Target, the protein component of ribonuclease P from an unclassified Spirochaetota bacterium: MKRVYSLKGKKSYSKVFVKGRKKKGKGVVVFVLKDNTIEETDNQGNIKKIKVGISISKKIGKANKRNLLKRRVRSICHELLNDMNDGLSVIVKPYPESLYMSYSELKSDIEGLFRYTGVINEKS

Starting binder, a nanobody of 120 residues: QVKLQQSGGGLVQPGGSLRLSCAASESVVGDSTSGWYRQAPGNQRELVATIYFVGFTNYADSVKGRFTISRDNAKNTVYLQMNNLEPGDTAVYYCNLRLLFFRGKRVNYWGQGTQVTVSS

The site on the target combined a basic stretch from Arg21 to Lys26, strand residues Val32, Lys34 and Leu88, and a helix bearing Leu113, Tyr116 and Thr117 that led into the chain's tail. The nanobody met it with all three CDR loops. Residues are numbered sequentially along each chain, not by an antibody scheme.

All structures and binding effects here came from computation, not experiment. Each variant was compared with the parent, the best design up to that point.

The first variant swapped serine 32 to glutamate in CDR1 and valine 54 to tyrosine in CDR2. Ser32 had grazed the target's Tyr116, while Val54 had rested against its Val32 and Thr117. The variant was predicted to bind more weakly and was dropped. Glu32 formed a salt bridge with the target's Lys23, and Tyr54 reached more residues, but the backbone-to-backbone hydrogen bond from position 54 to Thr117 disappeared, as did two CDR1 backbone bonds. The added contacts may not have repaid that disruption.

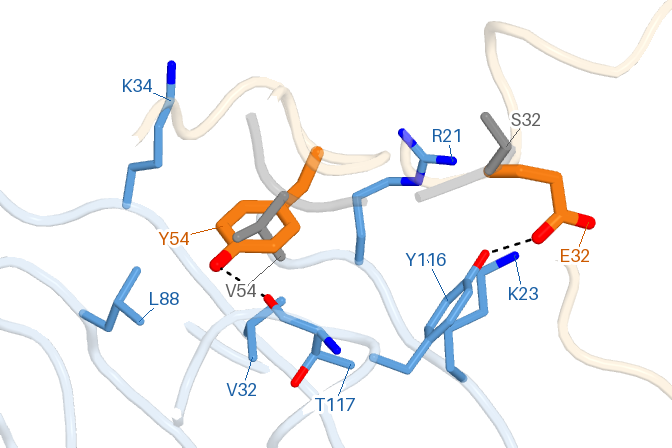
Valine 54 to tyrosine and serine 32 to glutamate near the target's Lys23, Val32, Tyr116 and Thr117, with old side chains gray, new ones orange and target residues blue. The close-ups each come from a single predicted structure, whose polar contacts are dashed; the text goes by what most predictions agree on, which may be fewer bonds.

Next came leucine 100 to glutamate, in CDR3. Leu100 had lain against the target's Lys23 and Tyr116, hydrogen-bonding to both through its backbone. Computationally, this binder compared very unfavorably with the parent and was discarded. No reliable bound structure emerged. Even with a lysine nearby, burying a charge in place of a hydrophobic side chain was probably costly.

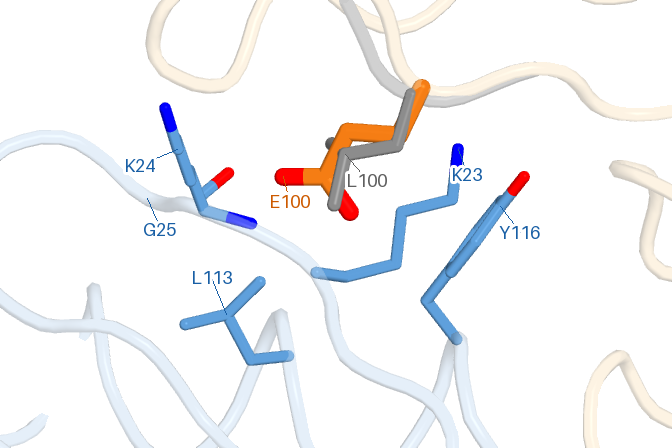
Leucine 100 to glutamate beside the target's Lys23, Leu113 and Tyr116.

The same two-residue contact was revisited by leucine 100 to tyrosine, paired with serine 32 to arginine at the edge of the target's Tyr116. With these swaps, the binder was expected to grip far worse, and the parent stayed. Its placement was again uncertain. The ring may have been too bulky, or the arginine repelled by the basic stretch.

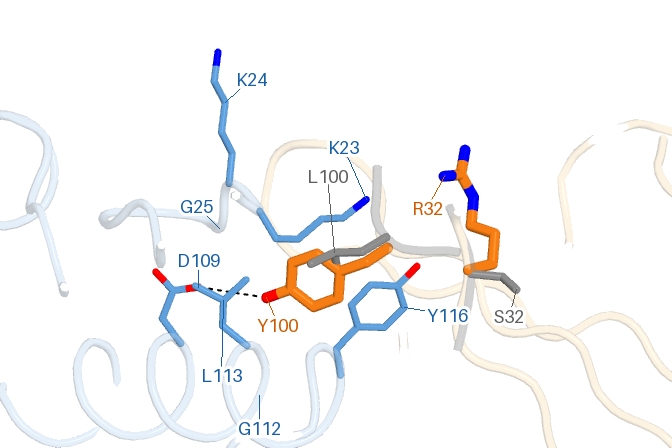
Leucine 100 to tyrosine and serine 32 to arginine near the target's Lys23, Leu113 and Tyr116.

Serine 32 to valine was combined with phenylalanine 101 to leucine, whose CDR3 ring had only brushed the target's Lys24. Carrying both, the binder was predicted to bind like the parent, which was retained. The new valine still grazed Tyr116 and Leu101 made no lasting contact, suggesting that both positions were peripheral.

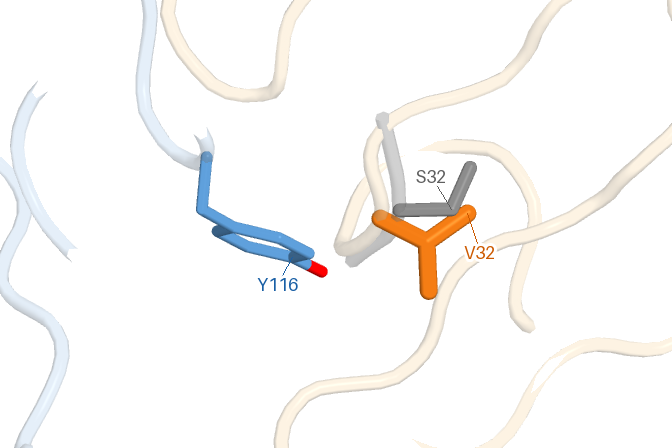
Serine 32 to valine next to the target's Tyr116.

Valine 54 to isoleucine came with leucine 100 to methionine. The old side chains had touched the target's Val32 and Thr117, and its Lys23 and Tyr116, respectively. Predicted binding improved, and this variant became the parent. Ile54 added contacts with the target's Leu88 and Gly118, Met100 reached its Leu113, and both kept their backbone hydrogen bonds. Modest hydrophobic extensions seemed to fill spare room, though their separate contributions were unknown.

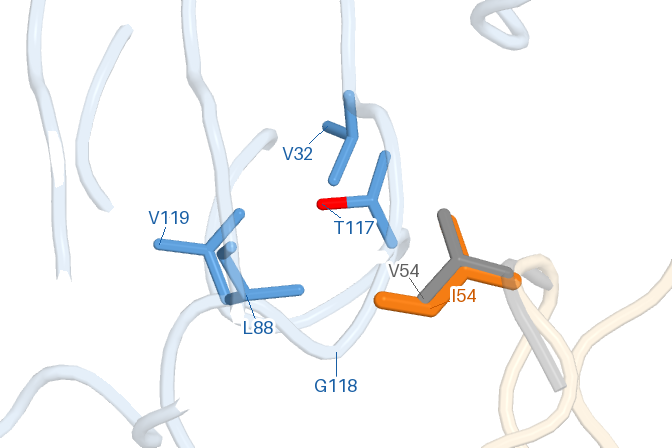
Valine 54 to isoleucine among the target's Val32, Leu88, Thr117 and Gly118.

Lysine 105 to isoleucine and asparagine 108 to serine altered two CDR3 residues with no persistent hold on the target. Variant and parent bound about the same in the model, so neither swap was kept. The replacements also stayed clear of the target, which likely explained the indifference.

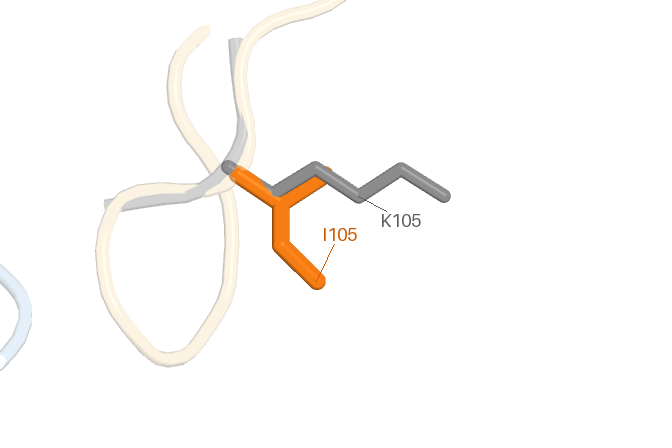
Lysine 105 to isoleucine, with no target residue near enough to be drawn.

Also in CDR3, phenylalanine 102 to serine accompanied arginine 103 to threonine. Phe102 had made no stable contact, whereas Arg103 had formed a salt bridge with the target's Glu97. The computed comparison went heavily against this binder, and it was set aside. Ser102 just brushed the target's Lys24, and Thr103 lost touch with the target. The missing bridge was a plausible cause, though losing the ring could also have reshaped the loop.

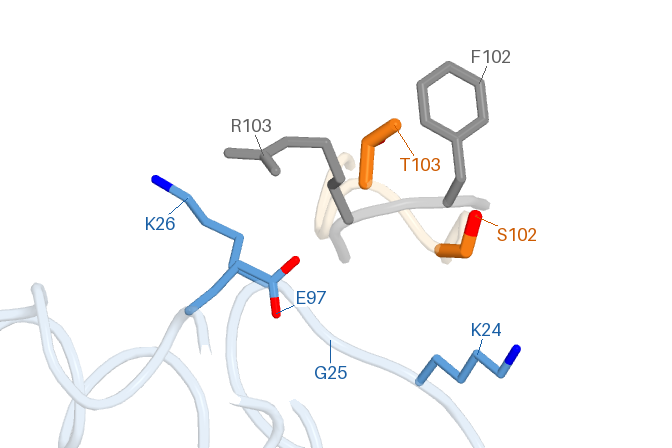
Arginine 103 to threonine and phenylalanine 102 to serine near the target's Lys24, Lys26 and Glu97.

Isoleucine 54 to tryptophan and arginine 103 to lysine changed the residues facing the target's Val32–Leu88 patch and its Glu97. The modelled grip was much worse, and the parent stood. No dependable complex was obtained. Since lysine preserved the charge, crowding by tryptophan was the readier suspect, but neither swap was tested alone.

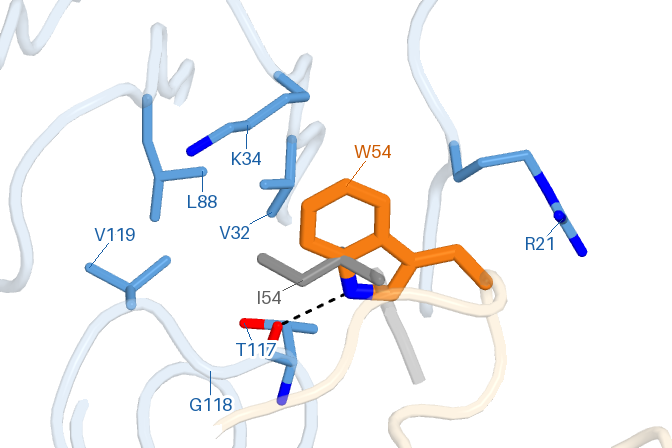
Isoleucine 54 to tryptophan near the target's Val32, Leu88 and Thr117.

Phenylalanine 56 to leucine replaced a CDR2 ring that had leaned on the target's Lys34, Asn85 and Leu88. Carrying this swap, the binder was predicted to bind better and became the parent. Leu56 kept Asn85 and Leu88 but let go of Lys34. The contacts alone did not explain the gain; perhaps the smaller side chain settled more easily.

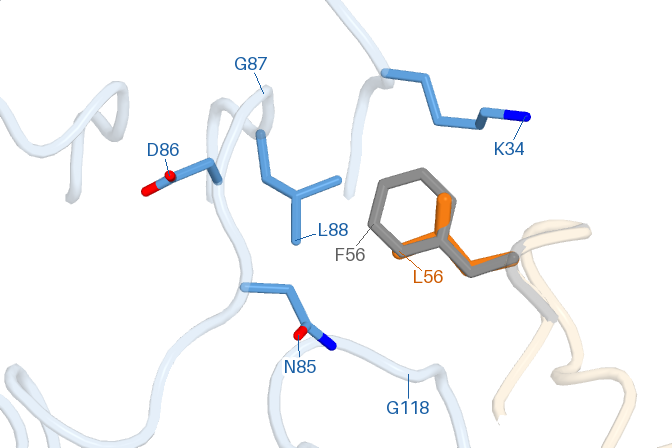
Phenylalanine 56 to leucine beside the target's Lys34, Asn85 and Leu88.

Phenylalanine 101 to arginine was paired with arginine 106 to glutamate. In the parent, Phe101 had skimmed the target's Lys24, and Arg106 its Gly112 and Leu113. Computed binding improved, and both swaps were carried forward. Neither new residue made more than glancing contact. Elsewhere, Leu56 now touched the target's Lys34 and Arg103 its Lys26, while Met100 lost its backbone bond to Lys23. These small shifts offered no clear explanation.

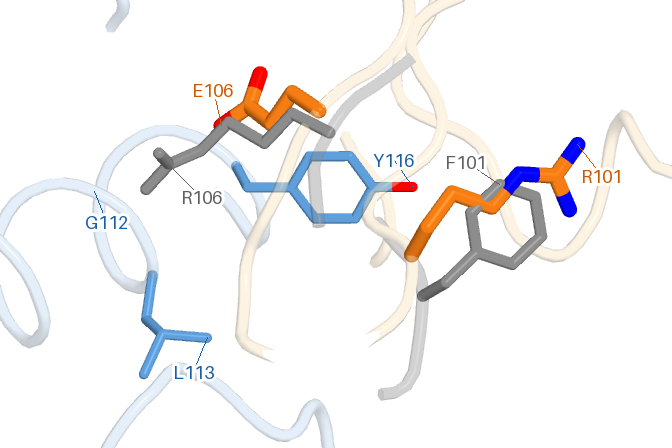
Arginine 106 to glutamate and phenylalanine 101 to arginine, with the target's Gly112, Leu113 and Tyr116.

Phenylalanine 53 to aspartate and leucine 56 to aspartate put two acids in CDR2. Phe53 had nestled against the target's Arg21, Lys22, Lys23, Tyr116 and Thr117, and Leu56 against Lys34, Asn85 and Leu88. The variant was predicted to bind far more weakly and was rejected. Asp53 formed salt bridges with Arg21 and Lys23, and Asp56 with Lys34, but much packing vanished, along with Ile54's backbone bond to Thr117. Charge pairs apparently could not replace the nonpolar surface.

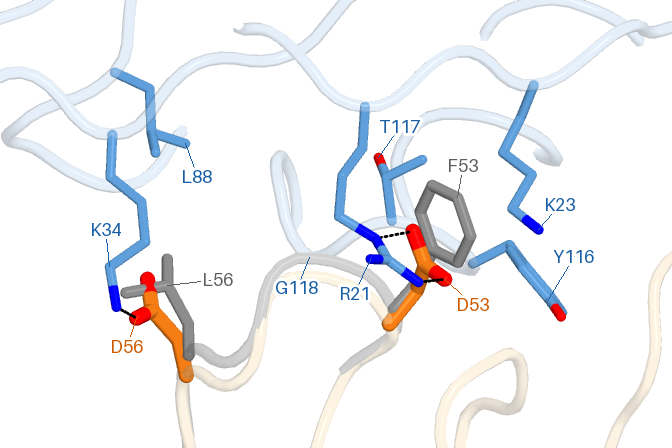
Phenylalanine 53 to aspartate and leucine 56 to aspartate near the target's Arg21, Lys23, Lys34 and Leu88.

Phenylalanine 53 to serine removed the same ring, this time alongside arginine 98 to aspartate. Arg98, in CDR3, had made a backbone hydrogen bond to the target's Tyr116 and a salt bridge with its Glu122. Computationally, this binder fared far worse than the parent and went no further. It had no trustworthy bound arrangement. Serine probably left a gap, and aspartate would be expected to repel Glu122.

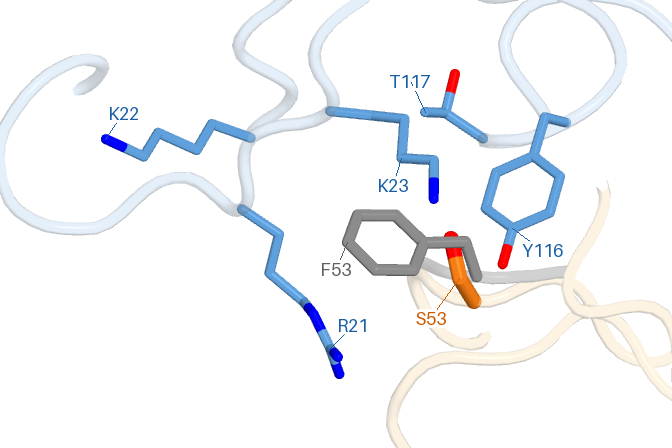
Phenylalanine 53 to serine beside the target's Arg21, Lys23 and Tyr116.

Phenylalanine 53 to isoleucine was joined by arginine 103 to isoleucine, changing both the ring by the target's Arg21 and the partner of its Glu97. The predicted grip was far worse, so the parent remained. Ile53 kept most of the ring's neighbours except Lys22, while Ile103 touched the target's Lys24 and Gly25 with no salt bridge. Ile54's backbone bond to Thr117 also went. Either swap could have been responsible.

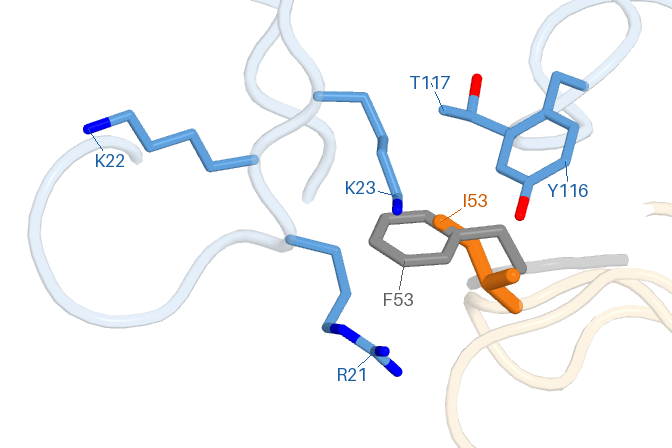
Phenylalanine 53 to isoleucine among the target's Arg21, Lys22, Lys23 and Tyr116.

Phenylalanine 53 to leucine came with methionine 100 to leucine, a return to the starting residue. Both old side chains had pressed on the target's Lys23 and Tyr116. Carrying the pair, the binder was expected to bind worse and was not adopted. Leu53 missed the target's Lys22 and Leu100 missed its Leu113, so slightly looser packing at either place may have mattered.

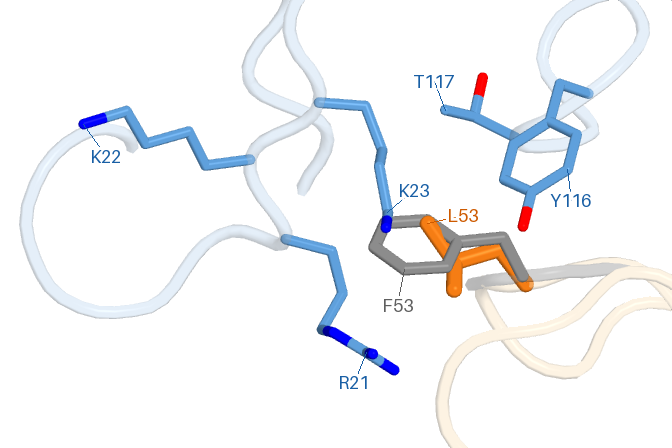
Phenylalanine 53 to leucine near the target's Arg21, Lys22, Lys23 and Tyr116.

Phenylalanine 53 to glutamate was a lone swap of the ring lying between the target's basic stretch and helix. Predicted binding was severely impaired, and the parent was kept. Glu53 gained a salt bridge with Arg21 but gave up packing on Lys22, Lys23 and Thr117. With no second swap involved, this was the clearest sign that the spot preferred a broad nonpolar face to a complementary charge.

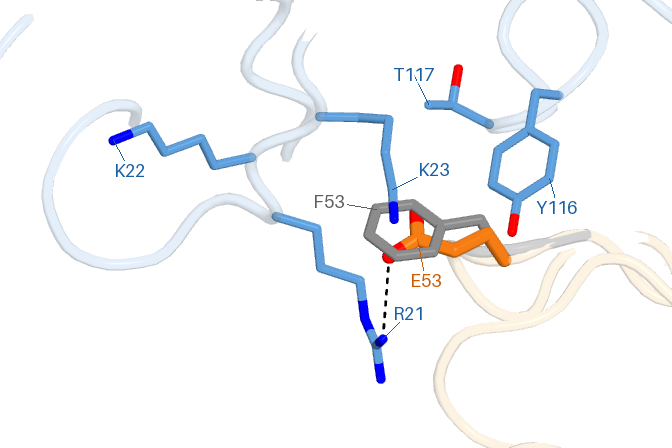
Phenylalanine 53 to glutamate by the target's Arg21, Lys23 and Thr117.

Leucine 99 to isoleucine changed a CDR3 residue that had only skirted the target's Tyr116. Variant and parent were predicted to bind alike, and Leu99 stayed. Ile99 made the same faint contact, so the different branching probably mattered little.

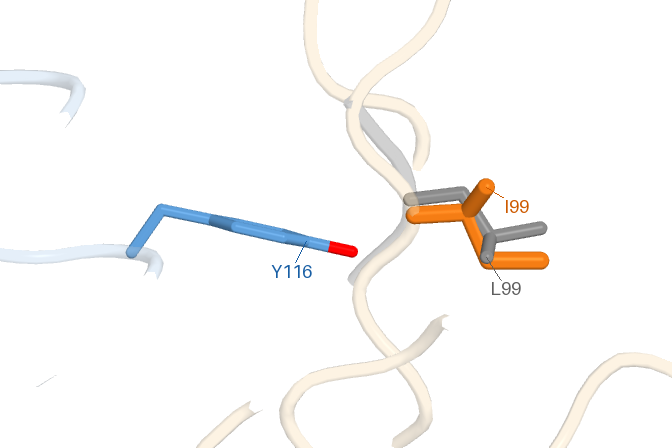
Leucine 99 to isoleucine next to the target's Tyr116.

Serine 32 to threonine was tried with leucine 56 to tyrosine. Ser32 had grazed the target's Tyr116, and Leu56 had touched its Lys34, Asn85 and Leu88. In the model, this binder compared unfavorably with the parent and was dropped. Thr32 remained marginal, while Tyr56 kept those neighbours and added hydrogen bonds to the target's backbone at Asp86 and Gly87. The contacts did not account for the loss, although it agreed with the earlier preference for leucine over a ring.

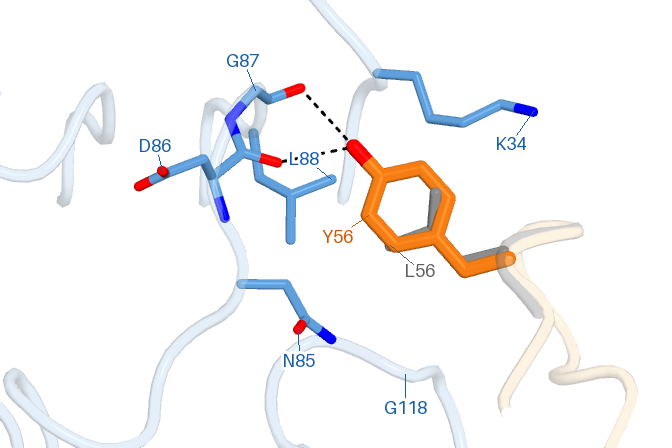
Leucine 56 to tyrosine near the target's Lys34, Asn85, Asp86, Gly87 and Leu88.

Phenylalanine 53 to aspartate and methionine 100 to glycine replaced two side chains that had packed against the target's Lys23 and Tyr116. The binder was predicted to grip far worse and was discarded. No convincing complex formed in the model, presumably because so much packing surface had been removed at once.

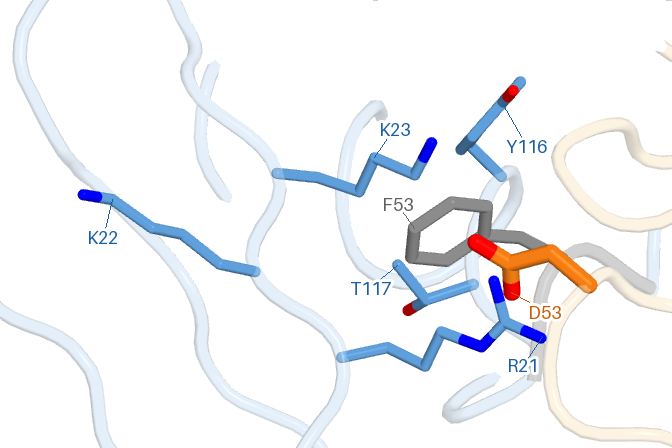
Phenylalanine 53 to aspartate beside the target's Arg21, Lys23 and Tyr116.

The best design overall carried five swaps: valine 54 to isoleucine, phenylalanine 56 to leucine, leucine 100 to methionine, phenylalanine 101 to arginine and arginine 106 to glutamate. It was predicted to bind far better than the starting nanobody, with a confidently modelled interface.

Final binder: QVKLQQSGGGLVQPGGSLRLSCAASESVVGDSTSGWYRQAPGNQRELVATIYFIGLTNYADSVKGRFTISRDNAKNTVYLQMNNLEPGDTAVYYCNLRLMRFRGKEVNYWGQGTQVTVSS

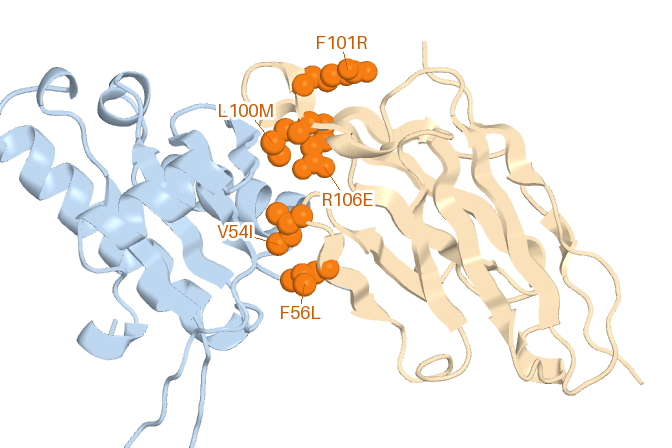
The whole final complex, with the target pale blue, the binder pale orange and side chains differing from the start as orange spheres.

For this target, the predictions favored well-fitted nonpolar packing, framed by backbone hydrogen bonds to its Arg21, Tyr116 and Thr117. On the binder, that meant phenylalanine at 53, medium aliphatic side chains at 54 and 56, and a flexible hydrophobic one such as methionine at 100. Arginines at 98 and 103 paired with the target's Glu122 and Glu97, and variants lacking either fared badly, though always with a second swap. The binder's Thr33 and Tyr52 also held the helix end and tail but were never varied, while positions 99, 105 and 108 tolerated the swaps tried. The predictions argued against large rings at 54, 56 and 100, and especially against trading packing residues for acids merely because the target's surface was basic.